Mutating a nanobody against a bacterial DUF3806 protein

The target was a bacterial protein containing a DUF3806 domain, and the sequence used may cover just one domain of it. The site was a stretch of strands and neighboring loops, where hydrophobic side chains lay among polar and acidic ones.

The target had this sequence: MRTQLEFVSDAFPAYPQESDSINPGIWGRRLAEFIATGLTAHGFQPGEPIAEDWGWCVPIQHDAFPMFVGCSNQVEPGGNRFLCLIDPSTPTVKKGFFKRIDTRADVERLAQALEAALRTSPEVRDLAWTEDSGSDEDES

The binder began as this nanobody: DVQLQESGGGLVQAGGSLRLSCAASGSVSSFLYMGWWRQAPGKEREFVARIFNSGYTELADSVKGRFTISIDSAENTLALQMNRLKPEDTAVYYCFARNNGKYWGQGTQVTVSS

This is the structural model for those sequences.
Amino acid sequence: MRTQLEFVSDAFPAYPQESDSINPGIWGRRLAEFIATGLTAHGFQPGEPIAEDWGWCVPIQHDAFPMFVGCSNQVEPGGNRFLCLIDPSTPTVKKGFFKRIDTRADVERLAQALEAALRTSPEVRDLAWTEDSGSDEDES
Amino acid sequence: DVQLQESGGGLVQAGGSLRLSCAASGSVSSFLYMGWWRQAPGKEREFVARIFNSGYTELADSVKGRFTISIDSAENTLALQMNRLKPEDTAVYYCFARNNGKYWGQGTQVTVSS
């Protein structure tokens, strides 16, 4: 499943004092606002971005299961790399006691809209769907 | 910055159980997801299980039905319950956490004797 999107952009700097308390060096509000606008244009119903300890959550109204896009800068290599994560990132989710719902079609539609929205910004570069893999060099 | 430390590895007979724990120096709520990868001698590190901040979990097909991943917010730890262990589960198990960075633990050895 395509759920983790990384890219470079200078268009989404932190707002002043955006993350000046518990999580210094973490931001993503401008990106979350841009994504919310872009996803609306692609037929989704995002809610207001929500601040989280790891960045910003763009909740997506969806009847079958809770869905959101998580947004954050990346610490390496510095202040112009970004990470987006689609939740759920799993091929199924539980609903009720023993029922599982397939997420793949809905997540793929969101992934296509997310990529399309980001590509409308001329500042977005090196856009790639990624996976965290044991074959990559360790970050220590 | 963020440090991860695994514990609970050891030697166990096939069919037995182990519970791995991973202590994080930062709050577990500050990660988009945490998980476990493992590496057997001469092989590449492979995915075992992960748990997302939302509570959703993913397990590799080879461990589905045998392993369970969970977060204990009160203890600020990630856990991997491993049941019905097989010799092919023998590996170093690494804790991983993902947010705006990537963080690996040092690993804990799990050895399953036949």
């Amino acid at each position: 499943m395509r759920t983790q999107l990384e890219f470079v952009s200078d268009a989404f700097p932190a707002y002043p004092q955006e993350s000046d308390s518990i999580n210094p060096g973490i931001w993503g509000r401008r990106l979350a606002e841009f994504i919310a606008t872009g996803l609306t244009a692609h037929g989704f119903q995002p809610g207001e971005p929500i601040a989280e300890d790891w960045g910003w959550c763009v909740p997506i109204q969806h009847d079958a299961f809770p869905m959101f896009v998580g947004c954050s800068n990346q610490v390496e290599p510095g202040g112009n790399r970004f990470l987006c994560l689609i939740d759920p990132s799993t091929p199924t989710v539980k609903k009720g006691f023993f029922k599982r719902i397939d997420t793949r079609a809905d997540v793929e539609r969101l992934a296509q809209a997310l990529e399309a929205a980001l590509r409308t910004s001329p500042e977005v570069r090196d856009l790639a769907w990624t996976e965290d893999s044991g074959s990559d060099e360790d970050e220590s | 910055d963020v440090q991860l430390q695994e514990s609970g590895g050891g030697l166990v007979q096939a069919g037995g159980s182990l519970r791995l724990s991973c202590a994080a120096s930062g709050s577990v709520s500050s990660f988009l997801y945490m998980g476990w990868w493992r590496q057997a001698p001469g092989k590449e590190r492979e995915f075992v299980a992960r748990i997302f901040n939302s509570g959703y979990t993913e397990l590799a097909d080879s461990v589905k039905g045998r392993f369970t991943i969970s977060i204990d917010s009160a203890e600020n730890t990630l856990a991997l319950q491993m049941n019905r262990l097989k010799p092919e589960d023998t590996a170093v198990y690494y804790c991983f956490a993902r947010n705006n960075g990537k963080y690996w633990g040092q690993g804990t050895q799990v050895t399953v004797s036949s």

All structures and binding changes here came from computation, and none was measured. Residues are numbered sequentially along each chain, without an antibody numbering scheme. Each variant was made from, and compared with, the best design so far, called the template.

In the starting model, the binder's CDR1 lay against target W54, L83 and L85, and its CDR2 met the stretch from target L85 to V93. CDR3 reached target E6, I26, Q74, V75 and D132.

The first variant, R50Y+F96Y+K102R, was predicted to bind much more weakly. In the template, binder R50 in CDR2 only grazed target S89, while in CDR3, F96 rested against target D132 and K102 formed a salt bridge with it. The variant could not be placed reliably on the target, so its contacts were unknown, and no single mutation could be blamed.

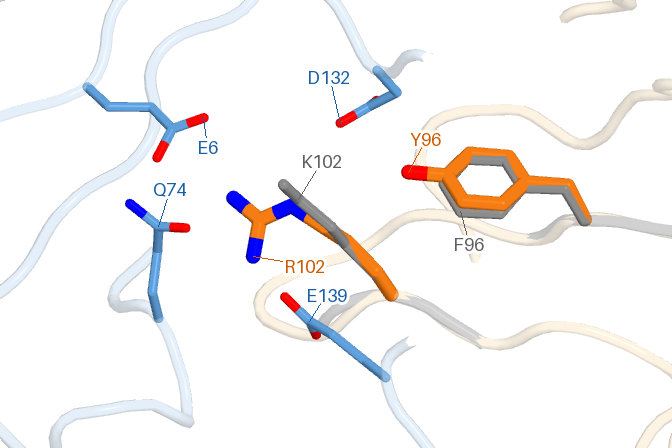
K102R and F96Y are overlaid on the template's pose near target E6, Q74 and D132, with old side chains gray, new ones orange and target residues blue. These views use one predicted model apiece and draw its polar contacts as dashes; the description keeps to bonds found in a majority of the models.

N99G, in CDR3, had a strongly negative predicted effect. The asparagine had only brushed target L83, yet with glycine there was no dependable binding pose. So faint a contact did not explain the result, though glycine may have made the loop too flexible.

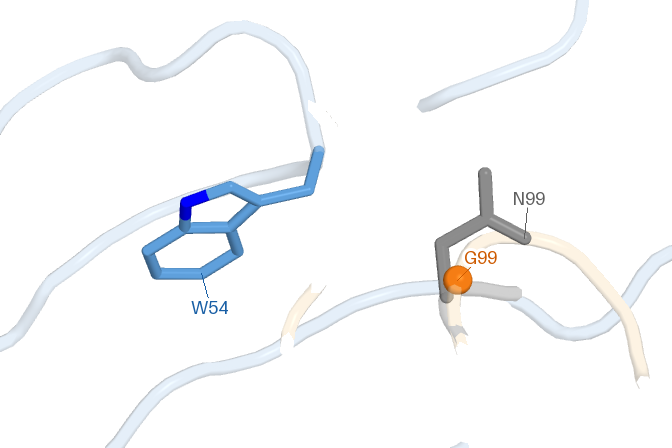
N99G is overlaid on the template's pose beside target W54.

Next came L32M+Y33S+Y56H, which was predicted to be beneficial and became the template. In CDR1, methionine kept the leucine's contacts with target W54, L83 and L85, a hydrophobic patch suited to a flexible, nonpolar side chain. Serine gave up the tyrosine's hydrogen bond to target D132. In CDR2, histidine still lay against target P88 and V93 but no longer touched D87, and elsewhere binder R98 lost its hydrogen bond to target Q74. These contacts did not explain the gain or reveal which mutation supplied it.

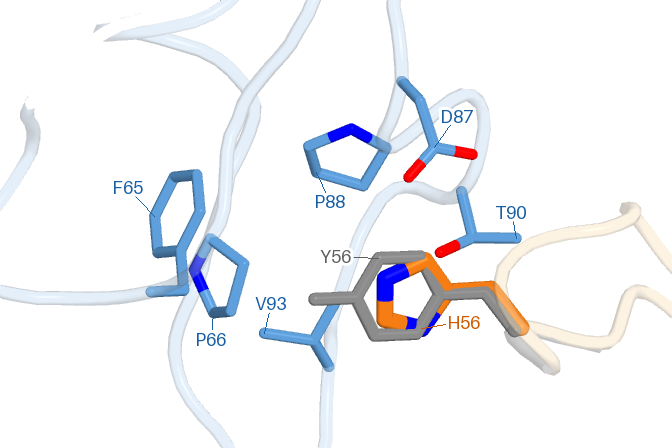
Y56H is shown with target D87, P88, T90 and V93.

With F52Y, in CDR2, predicted affinity was higher, and the mutation was carried forward. Phenylalanine had touched target L85, S89 and T90, and tyrosine kept S89 and T90 in this model. Its hydroxyl may have suited those polar neighbors, although no new hydrogen bond appeared.

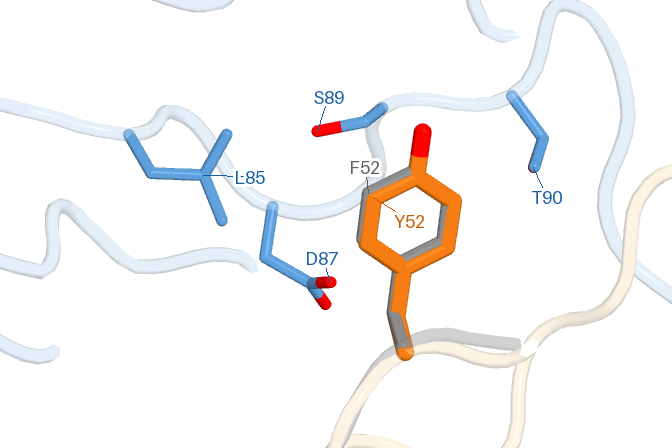
F52Y is shown with target L85, D87, S89 and T90.

The reversion H56Y was far inferior by the score. Histidine had contacted target P88 and V93, whereas tyrosine met T90 and V93, and binder R98 lost its close packing against target D132. The smaller ring may have fitted better beside the proline. This single change supported histidine at position 56 and suggested that it had contributed to the earlier triple mutant's gain.

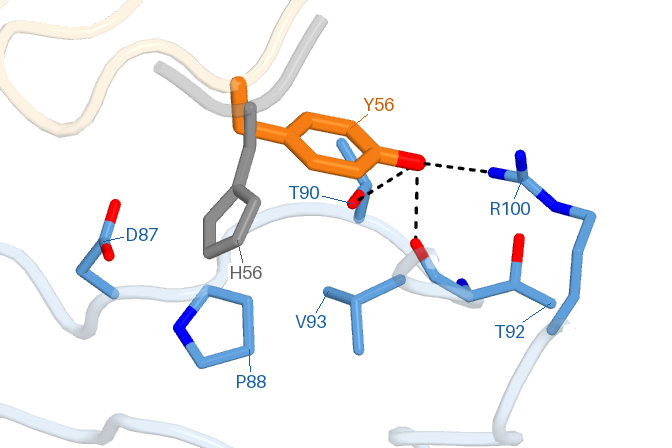
H56Y appears among target D87, P88, T90 and V93.

F31Y+R98Y+Y103L was predicted to be strongly deleterious. Binder F31 in CDR1 had only skimmed target W54, as Y103 in CDR3 had skimmed target V75 and D138. Binder R98, also in CDR3, had formed salt bridges with target E6 and D132 and leaned against L83. The variant had no credible pose. Removing a positive charge between acidic residues was a plausible cause, but that mutation was not tested alone.

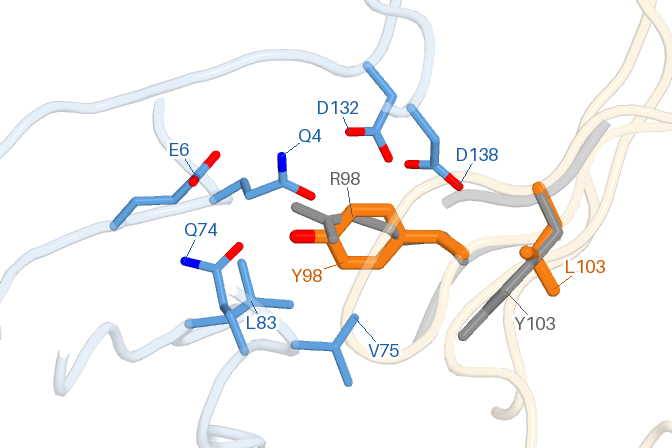
R98Y and Y103L are superimposed on the template's pose near target E6, V75, L83, D132 and D138.

For S30Y+N53M+N100M, predicted affinity was much lower. Binder S30 in CDR1 had lightly touched target N23, D53 and W54, and binder N53 in CDR2 had done the same with target W54 and F68. N100 in CDR3 was more involved, nestling against target I26, Q74 and V75 and sharing a backbone hydrogen bond with V75. The larger replacements may have crowded the interface, but the variant's placement was too uncertain to tell.

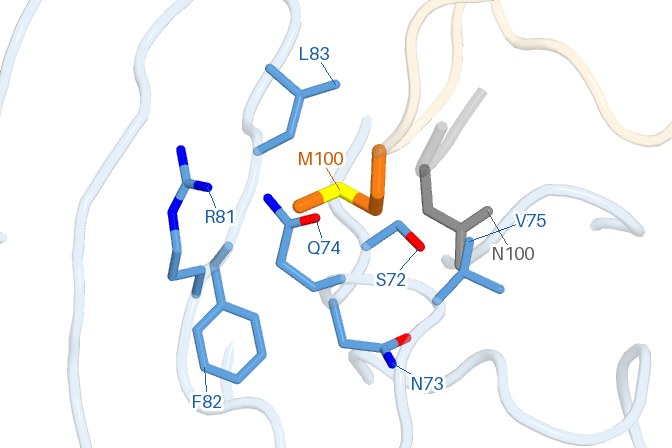
N100M is shown beside target N73, Q74 and V75.

S33Y, a return to the starting residue, had a positive predicted effect and entered the template. Serine had made no lasting contact, whereas tyrosine again reached target D132 with a hydrogen bond. Binder R98 lost some packing against that aspartate but kept the salt bridge. The earlier triple mutant had therefore probably improved despite Y33S, a reminder that a favorable combination can hide a costly mutation.

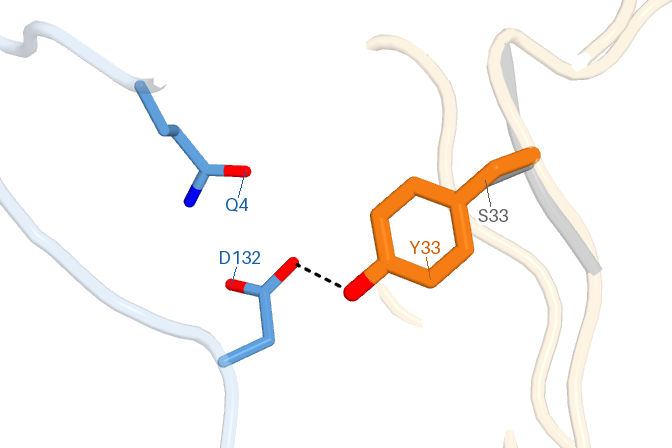
S33Y is shown with target Q4 and D132.

The variant N53S+R98D+G101H was predicted to bind far more weakly. In the template, binder N53 rested on target W54, and G101 in CDR3 grazed target V75. Binder R98 paired with target E6 and D132, hydrogen-bonded to Q74 and touched L83. No trustworthy complex emerged for the variant. An aspartate at 98 would be expected to repel the arginine's acidic partners, though the other mutations may also have mattered.

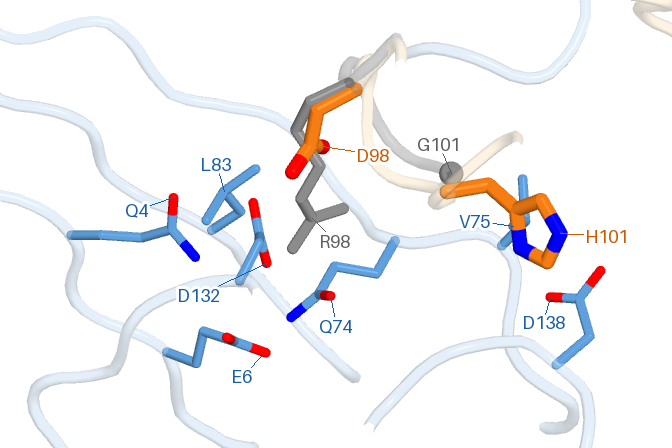
R98D and G101H are overlaid on the template's pose near target E6, Q74, V75 and D132.

Y52L had a large negative predicted effect. In the current template, the tyrosine lay across target L85, S89 and T90, while leucine touched only D87. New contacts formed elsewhere, including binder M32 with target G70 and a hydrogen bond from binder R50 to target S89, but they did not compensate. A flat ring, which both phenylalanine and tyrosine offered, seemed to cover this surface better than a branched chain.

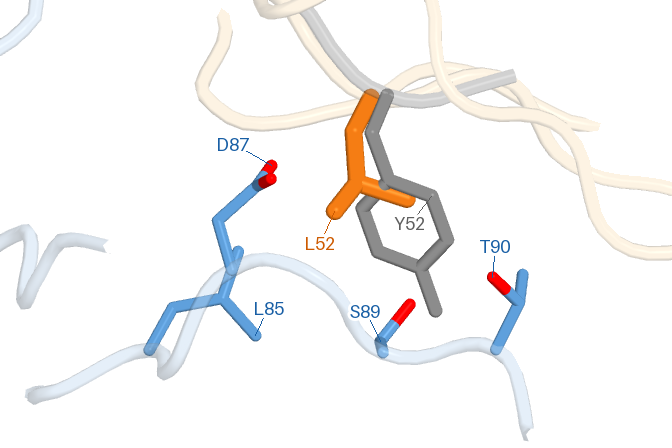
Y52L appears with target L85, D87, S89 and T90.

Predicted affinity was also far lower with Y33P. Proline could not supply the tyrosine's hydrogen bond to target D132, and the model found no convincing placement for the binder. By restricting the backbone, proline may also have distorted this end of CDR1.

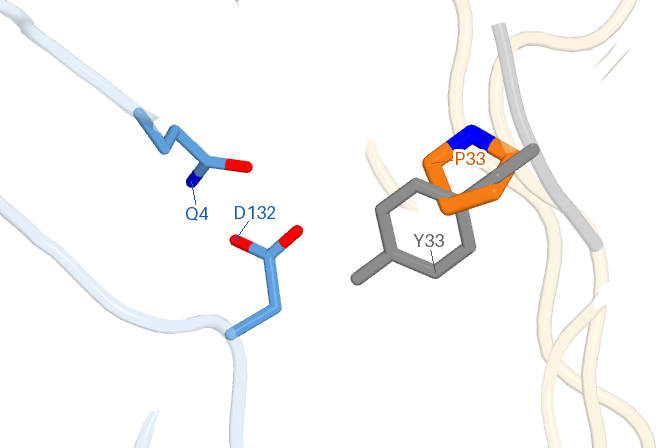
Y33P is superimposed on the template's pose near target Q4 and D132.

By the score, F31Y+Y52G+N99E was greatly inferior. Binder F31 had made only glancing contact with target W54, and binder N99 with target I26, W54 and L83, while Y52 had covered target L85, S89 and T90. The variant's pose remained unresolved. Losing that ring and bringing a negative charge toward an acidic site were both possible causes, and they could not be separated.

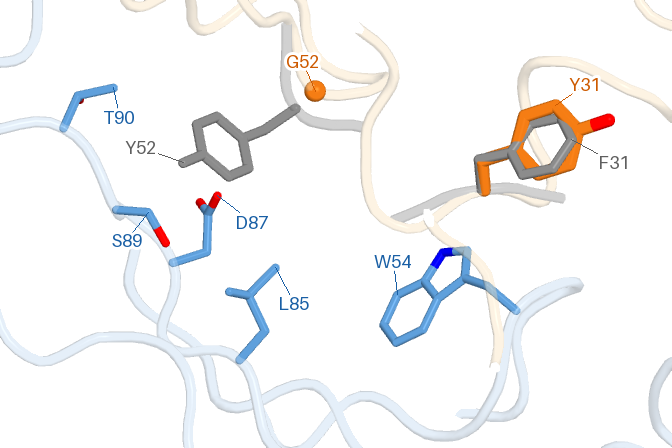
Y52G and F31Y are overlaid on the template's pose with target W54, L85, S89 and T90.

Y33R was predicted to be highly deleterious. Arginine might have been expected to pair with target D132, the tyrosine's hydrogen-bond partner, but it instead lay against target L85 and hydrogen-bonded to S89. Meanwhile binder M32 lost target L83, binder Y52 lost target L85, and binder K102 lost its salt bridge to D132. The long, charged side chain apparently disturbed its neighbors.

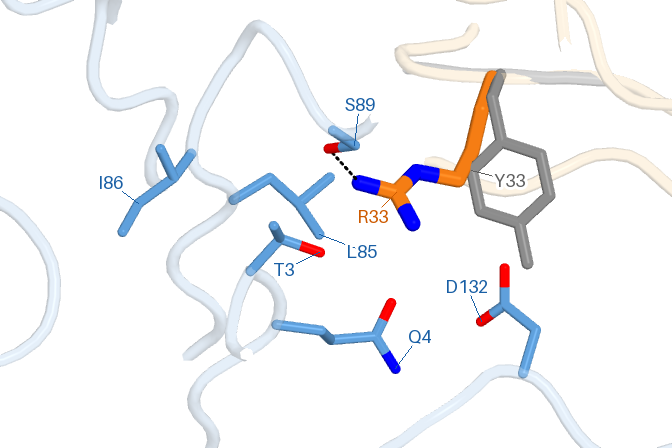
Y33R is shown among target Q4, L85, S89 and D132.

Y33F was predicted to bind more weakly. Phenylalanine sat against target Q4 and D132 but lacked the hydroxyl for the hydrogen bond. Binder W37 gained contact with target D132, and binder M32 lost target C71. The penalty was smaller than with proline or arginine, which suggested that the ring was useful in itself and that the hydroxyl added to it.

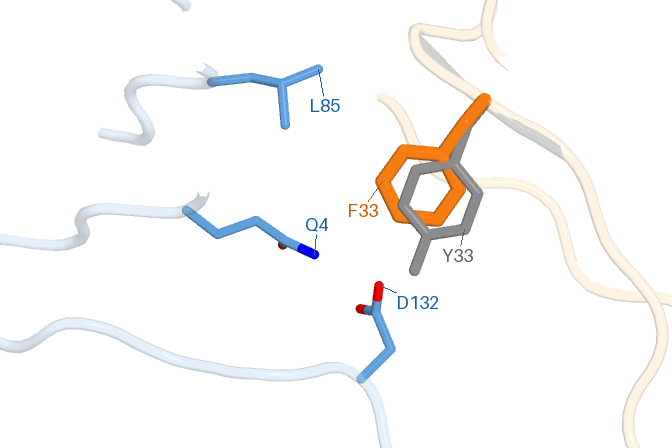
Y33F appears beside target Q4, L85 and D132.

For M32R, the predicted effect was negative. Methionine had fitted against target W54, C71, L83 and L85. Arginine kept L85, hydrogen-bonded to target T3 and the backbone of I86, and formed a salt bridge with D132, but the binder now sat in a different pose. The new polar bonds apparently did not repay the loss of hydrophobic packing.

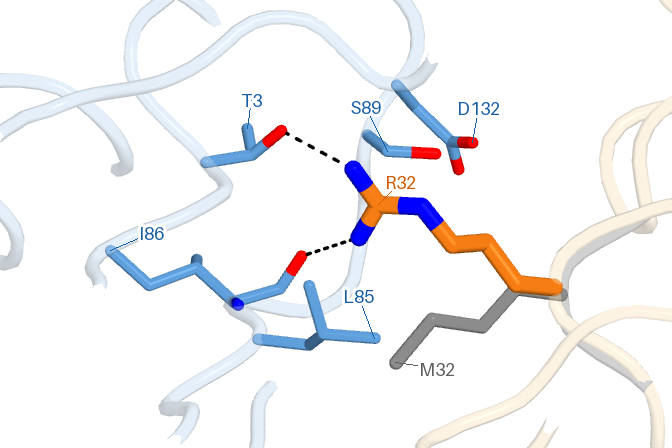
M32R is shown with the old binder laid onto the new pose, near target T3, L85, I86 and D132.

The best design overall was the template left by S33Y. It differed from the start by L32M+F52Y+Y56H, had a confidently modelled interface, and was predicted to bind much more tightly than the starting nanobody.

Its sequence was: DVQLQESGGGLVQAGGSLRLSCAASGSVSSFMYMGWWRQAPGKEREFVARIYNSGHTELADSVKGRFTISIDSAENTLALQMNRLKPEDTAVYYCFARNNGKYWGQGTQVTVSS

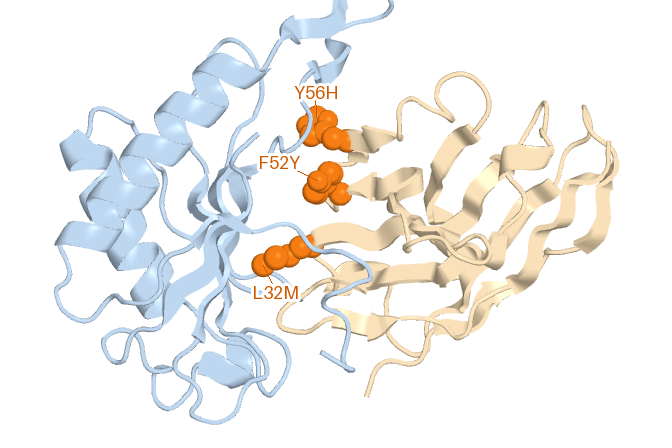
The whole final complex is shown with the target pale blue, the binder pale orange and the side chains from L32M+F52Y+Y56H as orange spheres.

Against this target, the predictions favored a nonpolar side chain at binder position 32 for the patch around target W54, L83 and L85, although methionine was never compared with leucine in isolation. They favored tyrosine at 33 to hydrogen-bond with target D132, an aromatic ring at 52, preferably tyrosine, over target S89 and T90, and histidine rather than tyrosine at 56 beside target P88 and V93.

The favored designs also kept CDR3 intact, with R98 and K102 facing the target's acidic residues, F96 against target D132, and N100 paired with the backbone of target V75. Those positions changed only in combinations, so their individual importance remained an inference. The predictions argued against arginine at 32 or 33, proline or serine at 33, losing the hydroxyl at 33 or the ring at 52, and glycine at 99, even though that residue scarcely met the target.